# Nanobody design against Cmr5

The target is the CRISPR type III-B/RAMP module-associated protein Cmr5, from Chloroflexota.

Target sequence: MSTRQTQEQERAAQAWKDVRDDVKGKKEFASEYKALAASAPADIQTNGLGQTLAFWLSKGKGEHKTLYRHLSTWVVQKMGQGDDLLRWITQTDSTRYRQATVESLAFLGWLKRFAQAEL

Starting nanobody, numbered sequentially along the chain: QVQLQESGGGLVQAGSSLRLACAATGSISSFVLVGWYRQAPGKQRGMVAIIILNGNTFYADSVKGRFTISRDNAKNTVYLQMNSLKPEDTATYYCHAVEVSSTRRNFELYKYWGQGTQVTVSS

The predicted pose of the binder on its target:
């Protein structure tokens, strides 16, 4: 079972891989991803996880799609549930919804940090 | 393939109500979200209302309290009830749906749009 430090190390490792492999070097796309990642934690805190995810999917632009994918694949894997974050949180209870929100914010913190450093 | 067909638009006087319907081929429950967008002449297409799988709804500020989005899974249809219509609501209204198929290494995002239905609100 992972310690708290090991969990942050896992988040950071995956977030770095996501930014490096899918975003870095893609000029204007990278800048757009960086901006979205910078605002994402506040959007979730203000509007909630579900509303934020829904808005990203409804826009459907490349950076929204990519950030959604990074967050969704990490959180559903970490929580051990489903294949898609928005679908899963719309079908789960309030306790798991809150846990998904906490995990989302923790992972986004690393995506934002690496986007700021490397993009 | 998925098709979305809007109906219920028309010309009405300010203060009137209209109900738009969006009928989908395939199961509406396969979409992670369904919603309505609108585009007035000279403006960008903007979100009006979205409904997600658990029934939660989200609205543009300009329509809150006046518009209600709902869905009927048995009829495979999403509705937009528009009350207290204003001339500013004049636009082409588009049904929009999003489907996600995702795993860690395979991610597909499918967006669908209807043809649009015109709503015109006169003074």
């Amino acid at each position: 079972m992972s310690t708290r430090q090991t969990q942050e190390q896992e988040r950071a490792a995956q977030a770095w891989k996501d930014v490096r492999d899918d975003v870095k070097g893609k000029k204007e796309f990278a800048s757009e991803y960086k901006a979205l990642a910078a605002s994402a934690p506040a959007d979730i805190q203000t509007n909630g996880l579900g509303q934020t995810l829904a808005f990203w999917l409804s826009k459907g632009k490349g950076e929204h799609k990519t950030l959604y994918r990074h967050l969704s694949t990490w959180v559903v894997q970490k929580m051990g549930q489903g294949d898609d974050l928005l679908r899963w949180i719309t079908q789960t209870d309030s306790t798991r919804y809150r846990q998904a929100t906490v995990e989302s914010l923790a992972f986004l913190g690393w995506l934002k940090r690496f986007a700021q450093a490397e993009l | 393939q998925v098709q979305l067909q809007e109906s219920g638009g028309g010309l009405v006087q300010a203060g009137s109500s209209l109900r738009l319907a969006c009928a989908a081929t395939g199961s509406i429950s396969s979409f992670v979200l369904v919603g309505w967008y609108r585009q007035a002449p000279g403006k960008q297409r903007g979100m009006v209302a979205i409904i997600i799988l658990n029934g939660n709804t989200f609205y543009a500020d300009s329509v809150k309290g006046r518009f209600t989005i709902s869905r009927d899974n048995a009829k495979n249809t999403v509705y937009l009830q528009m009350n207290s219509l204003k001339p500013e609501d004049t636009a082409t209204y588009y049904c929009h749906a999003v489907e996600v198929s995702s795993t860690r290494r395979n991610f597909e995002l499918y967006k669908y749009w209807g043809q649009g239905t015109q709503v015109t609100v006169s003074s």

Every structure and every effect on binding described here comes from calculation, and none has been measured.

## S to T at position 30 and L to E at position 109

The first design replaces S30 in CDR1, whose backbone hydrogen-bonds to target R87, and L109 in CDR3, which rests against target L57 and K65. The pair underperforms the starting nanobody in silico and is dropped.

T30 keeps the backbone bond, while E109 forms a salt bridge with target K65 but leaves L57. Binder E99 gains a salt bridge to target R87, and binder V32, Y37 and S102 lose contacts with target L86, S58 and D83, respectively. The new charge pairs may not repay the lost packing and hydrogen bonds, though neither replacement is tested alone.

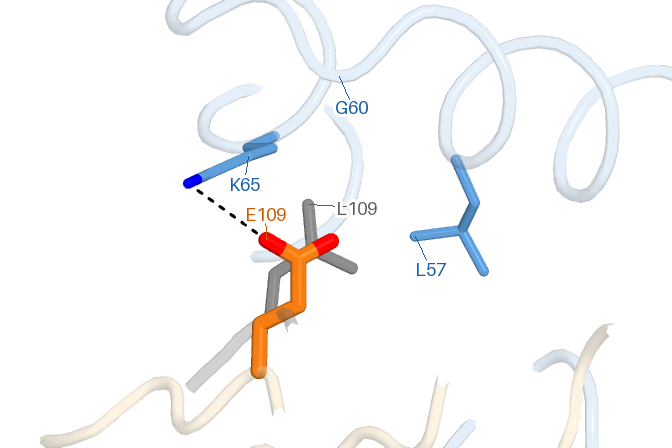
L to E at position 109 beside target L57, G60 and K65, with the old side chain in gray, the new one in orange and target residues in blue. Each close-up shows one of several predicted models, with close polar atoms joined by dashes; the discussion ignores those that don't recur across predictions.

## S to A at position 102

In CDR3, S102 hydrogen-bonds to the backbone of target D83, and alanine removes its hydroxyl. Computed binding is about level, so the starting nanobody remains the best design so far. A102 lies against target D83 without the bond, which suggests that the bond adds little.

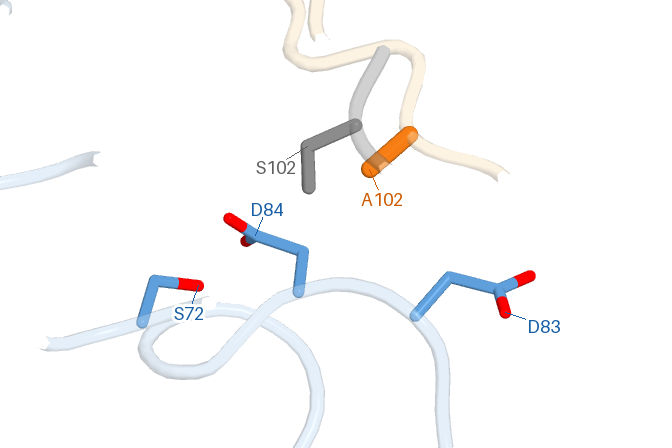
S to A at position 102, with target S72, D83 and D84.

## L to V at position 109

This design shortens the binder side chain that touches target L57 and K65. The calculation favors it, and V109 is carried forward.

Valine keeps both partners, while binder F58 loses contact with target A54. A compact, branched hydrocarbon may fit more easily against a leucine and the aliphatic stem of a lysine, but the contacts alone do not explain the gain.

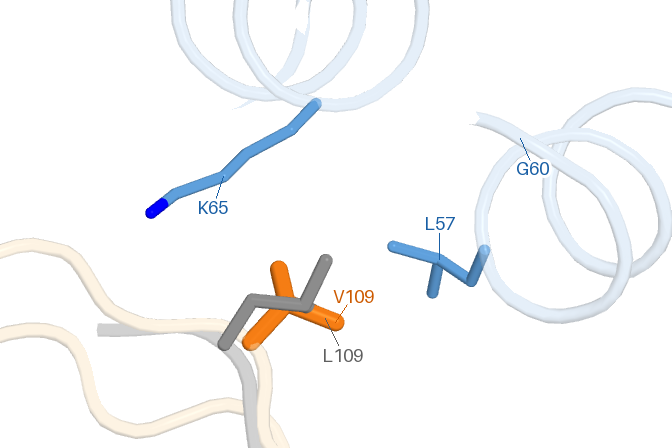
L to V at position 109, with target L57, G60 and K65.

## I to D at position 52

I52 in CDR2 sits against target T90, and aspartate puts a negative charge in its place. Computed binding falls sharply, and I52 stays. The variant has no reliable modelled placement on the target. A plausible cause is the cost of stripping water from a carboxylate at a site suited to hydrocarbon.

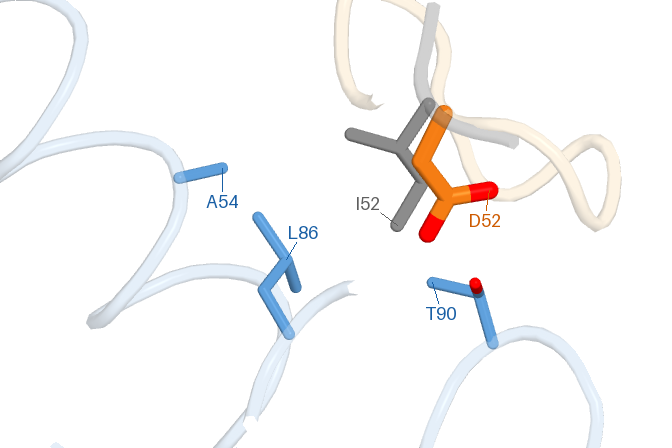
I to D at position 52, with target A54, L86 and T90.

## S to G at position 30 and K to N at position 111

In the best design so far, binder S30 bonds through its backbone to target R87, and K111 in CDR3 only grazes target L57 through G60. Replacing both makes little difference to the calculation, and neither change is kept.

G30 preserves the backbone bond, which needs no side chain, and N111 brushes target L57 and K65. Binder Y37 gains a hydrogen bond to the backbone of target S58, while binder M47, I50 and F58 come away from target F55. These shifts may offset one another.

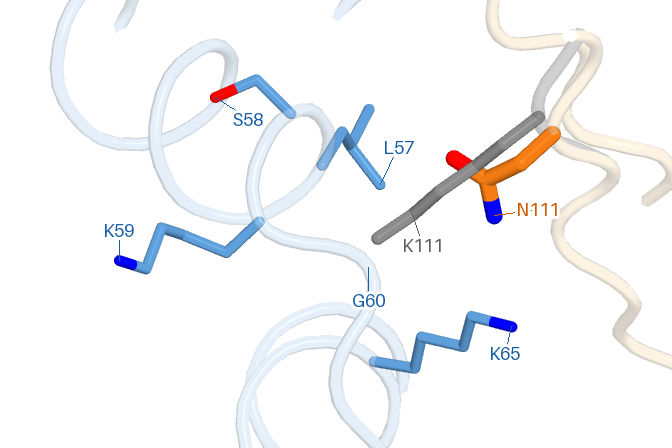
K to N at position 111, with target L57, S58, K59, G60 and K65.

## E to L at position 108

E108 in CDR3 forms a salt bridge with target K65. The leucine replacement is disfavored by the calculation, so glutamate remains. L108 finds no lasting contact with the target, and the likely cost is a charge pair lost with no packing in return.

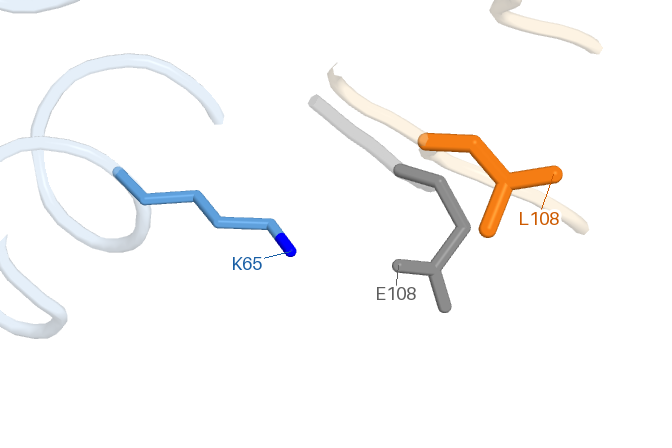
E to L at position 108, with target K65.

## L to T at position 53

L53 in CDR2 lies against target R87 and T90, and threonine is shorter and more polar. This design underperforms by a wide margin in silico and is set aside. T53 hydrogen-bonds to target T90 but gives up leucine's packing. Nonpolar coverage of this helix seems to be worth more than the added bond.

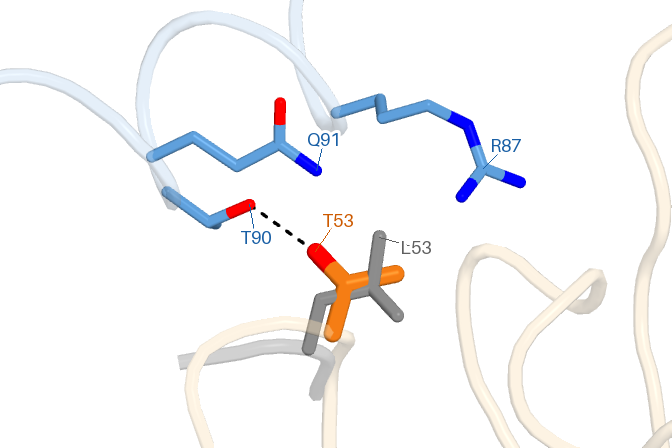
L to T at position 53, with target R87, T90 and Q91.

## N to Q at position 54

Binder N54 also touches target T90, and glutamine extends its amide by one methylene. The calculation strongly disfavors the change, so N54 is retained. No dependable arrangement of the complex emerges. The CDR2 loop may rely on asparagine's particular size or backbone preferences, though there are no new contacts to confirm this.

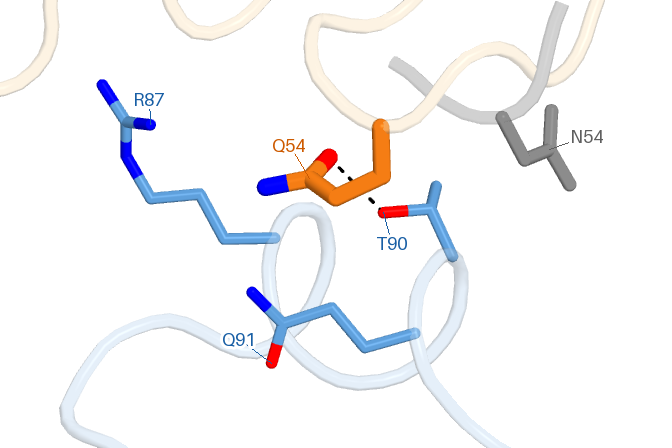
N to Q at position 54, with target R87, T90 and Q91.

## L to R at position 53 and F to W at position 107

This design alters binder L53, which meets target R87 and T90, and F107 in CDR3, which nestles against target K65, Y68 and R69. Computed binding drops far below that of the best design so far, and both replacements are discarded.

The nanobody cannot be placed with confidence. Arginine could be repelled by target R87, and tryptophan could be too bulky for its site, but their effects cannot be separated.

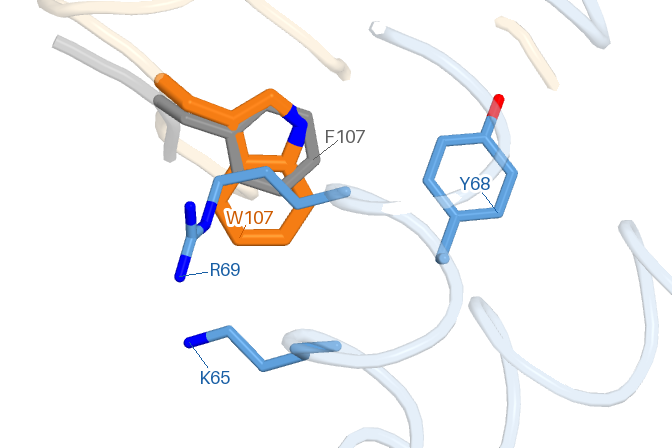
F to W at position 107, with target K65, Y68 and R69.

## I to L at position 52

Binder I52, in contact with target T90, becomes its differently branched isomer. Computed binding goes up, and L52 joins V109 in the best design so far.

Leucine holds on to target T90 and also reaches G50. Glycine leaves a helix surface open to close approach, and leucine's shape may fill that space better. Together with the aspartate result, this points to a nonpolar site that is sensitive to shape.

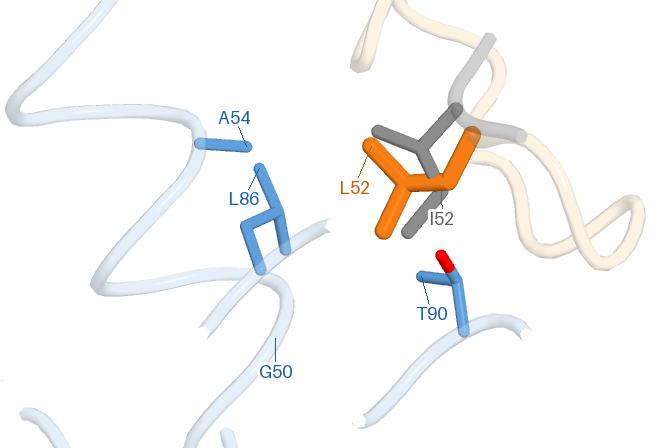
I to L at position 52, with target G50, A54, L86 and T90.

## N to S at position 54 and F to Y at position 107

Serine shortens binder N54, next to target T90, while tyrosine adds a hydroxyl to the binder ring facing target K65, Y68 and R69. In silico, the pair greatly underperforms the best design so far and is not adopted.

The modelled complex is too uncertain to give contacts. Losing asparagine may unsettle CDR2, or the tyrosine hydroxyl may lack room or a partner. Either could account for the result.

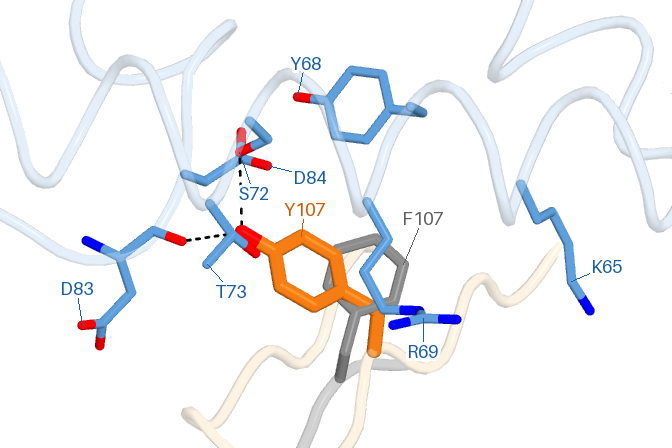
F to Y at position 107, with target residues including K65, Y68, R69 and D84.

## V to F at position 98

V98 in CDR3 touches target L57, and this design gives it an aromatic ring. The replacement is heavily disfavored by the calculation, and valine stays. No trustworthy binding geometry is found, possibly because the ring crowds the target helix where valine already reaches it.

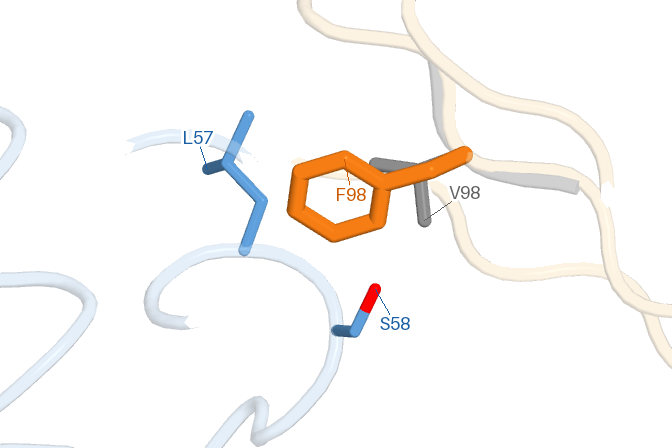
V to F at position 98, laid onto the earlier design's pose, with target L57 and S58.

## S to R at position 30 and F to I at position 58

Binder S30 makes its backbone bond to target R87, and F58 in CDR2 now contacts target G50 and Q51. With both replaced, the nanobody outperforms the best design so far in silico, so R30 and I58 are carried forward.

R30 keeps the same backbone bond. I58 touches target Q51 and F55, and binder L52 loses its contact with target G50. Hydrophobic packing against target F55 may help, but the gain can be credited only to the pair.

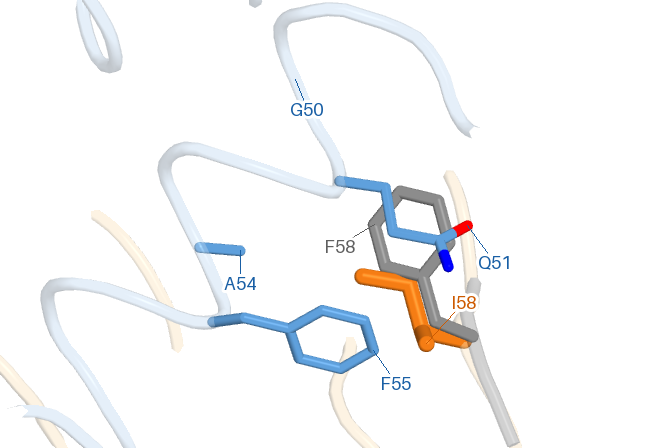
F to I at position 58, with target G50, Q51, A54 and F55.

## S to A at position 102, on the updated sequence

Binder S102 now lies against target D83 as well as bonding to its backbone. Alanine again leaves computed binding essentially unchanged, and serine is kept. A102 preserves only the packing, so the hydrogen bond appears dispensable in both backgrounds.

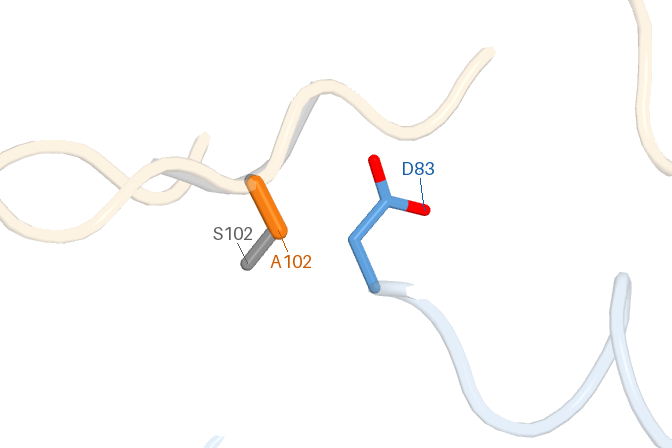
S to A at position 102, with target D83.

## F to I at position 107

Isoleucine keeps binder position 107 hydrophobic but removes the ring that meets target K65, Y68 and R69. Computed binding goes down steeply, and F107 remains.

I107 still touches target Y68 and R69 but misses K65. Binder L33 and H96 lose their packing and hydrogen bond, respectively, with target S58, and binder K111 trades its bond to target G60 for simple contact. Phenylalanine's flat shape and reach may help seat the surrounding interface.

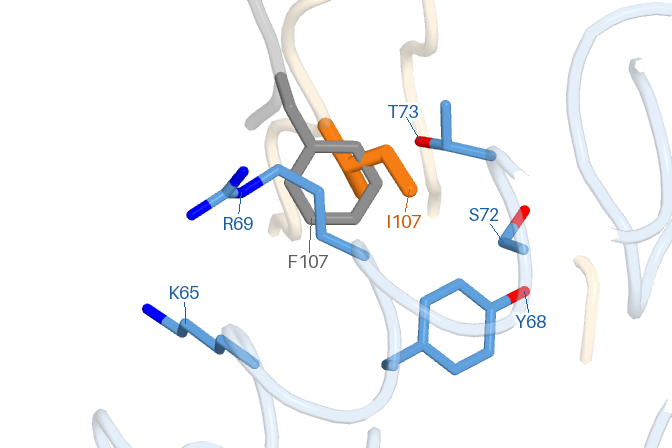
F to I at position 107, with target K65, Y68, R69, S72 and T73.

## K to Y at position 111

Binder K111 hydrogen-bonds to the backbone of target G60. The calculation has no clear preference between lysine and tyrosine, so lysine stays.

Y111 bonds to the backbone of target L57 and rests against L57, G60 and K65. Meanwhile, target S58 loses its packing with binder L33 and its hydrogen bond with binder H96, which may cancel the local gain.

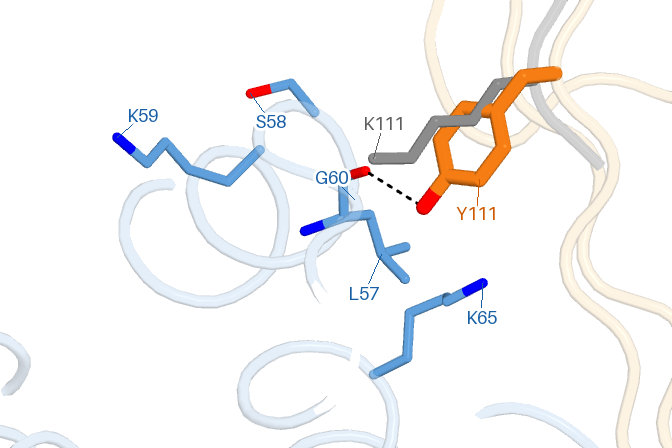
K to Y at position 111, with target L57, S58, K59, G60 and K65.

## I to M at position 50 and F to Q at position 107

I50 in CDR2 only skims target S58, whereas binder F107 is seated against target K65, Y68 and R69. The double replacement is disfavored by the calculation and goes no further.

M50 reaches target A54, F55 and S58, but Q107 makes only glancing contact with target Y68, R69, S72 and D84. Losing the ring probably outweighs any benefit from methionine, whose effect alone is unknown.

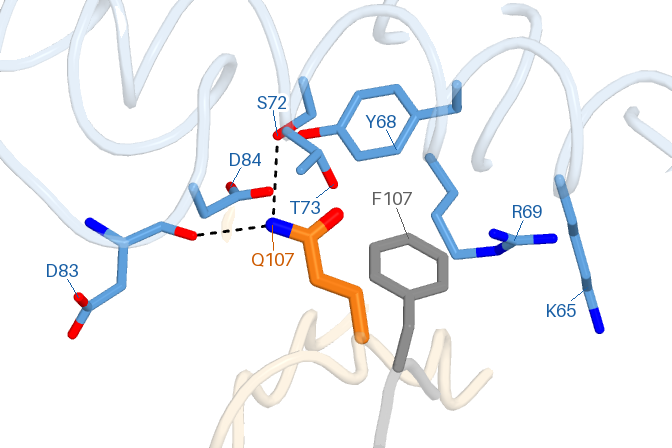
F to Q at position 107, with target residues including K65, Y68, R69, S72 and D84.

## L to V at position 33 and I to F at position 58

Valine shortens L33 in CDR1, which touches target A54 and S58, and phenylalanine returns in place of binder I58, which touches target Q51 and F55. Computed binding holds roughly steady, and the best design so far is unchanged.

V33 retains only target A54, and F58 only target Q51. Binder Y37 and H96 lose their hydrogen bonds to target S58. In possible compensation, binder L52 regains target G50, and binder K111 shifts its bond to the backbone of target K59 while resting on G60. The tie cautions against treating I58 as essential.

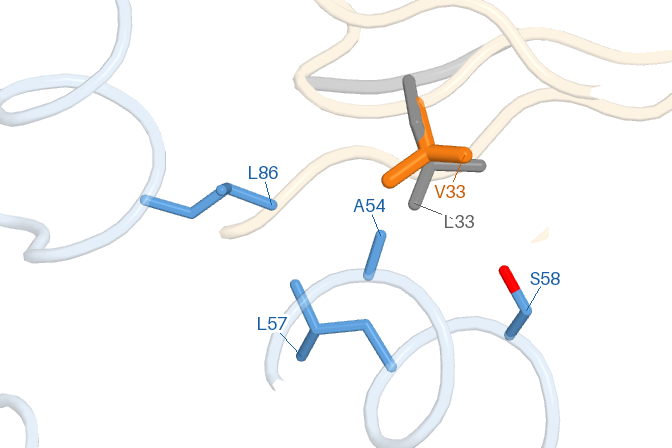
L to V at position 33, with target A54, L57, S58 and L86.

## The resulting design

The best design overall carries S to R at position 30, I to L at position 52, F to I at position 58 and L to V at position 109. It far outperforms the starting nanobody in silico, and its interface is predicted with confidence.

Final sequence: QVQLQESGGGLVQAGSSLRLACAATGSISRFVLVGWYRQAPGKQRGMVAIILLNGNTIYADSVKGRFTISRDNAKNTVYLQMNSLKPEDTATYYCHAVEVSSTRRNFEVYKYWGQGTQVTVSS

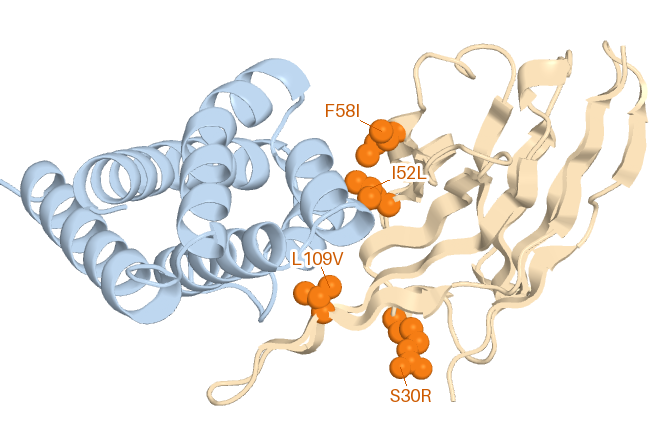
The whole final complex, with the target in pale blue, the binder in pale orange and side chains that differ from the start as orange spheres.

## What Cmr5 wants from a binder

The predictions favor closely fitted, mostly nonpolar side chains against this largely helical site. In CDR3, that means phenylalanine at position 107 against target K65, Y68 and R69, with valines at positions 98 and 109 against target L57. Glutamate at binder position 108 supplies a salt bridge to target K65. In CDR2, the calculation favors L52, L53 and N54 over target R87 and T90.

The backbone of binder positions 29 and 30 also engages target R87, and the bond from position 30 survives every side chain tried there. Binder R30 and I58 are favored as a pair. Positions 102 and 111 appear more permissive, and the hydrogen bonds to target S58 can be traded for other contacts with little computed change.

The predictions argue against aspartate at binder position 52, a short polar residue at 53, a longer amide at 54, an aromatic ring at 98 and loss of the charge at 108. Every design that replaces binder F107 is disfavored, although only isoleucine is tested alone. In these models, a new hydrogen bond or salt bridge is a poor exchange for established hydrophobic packing.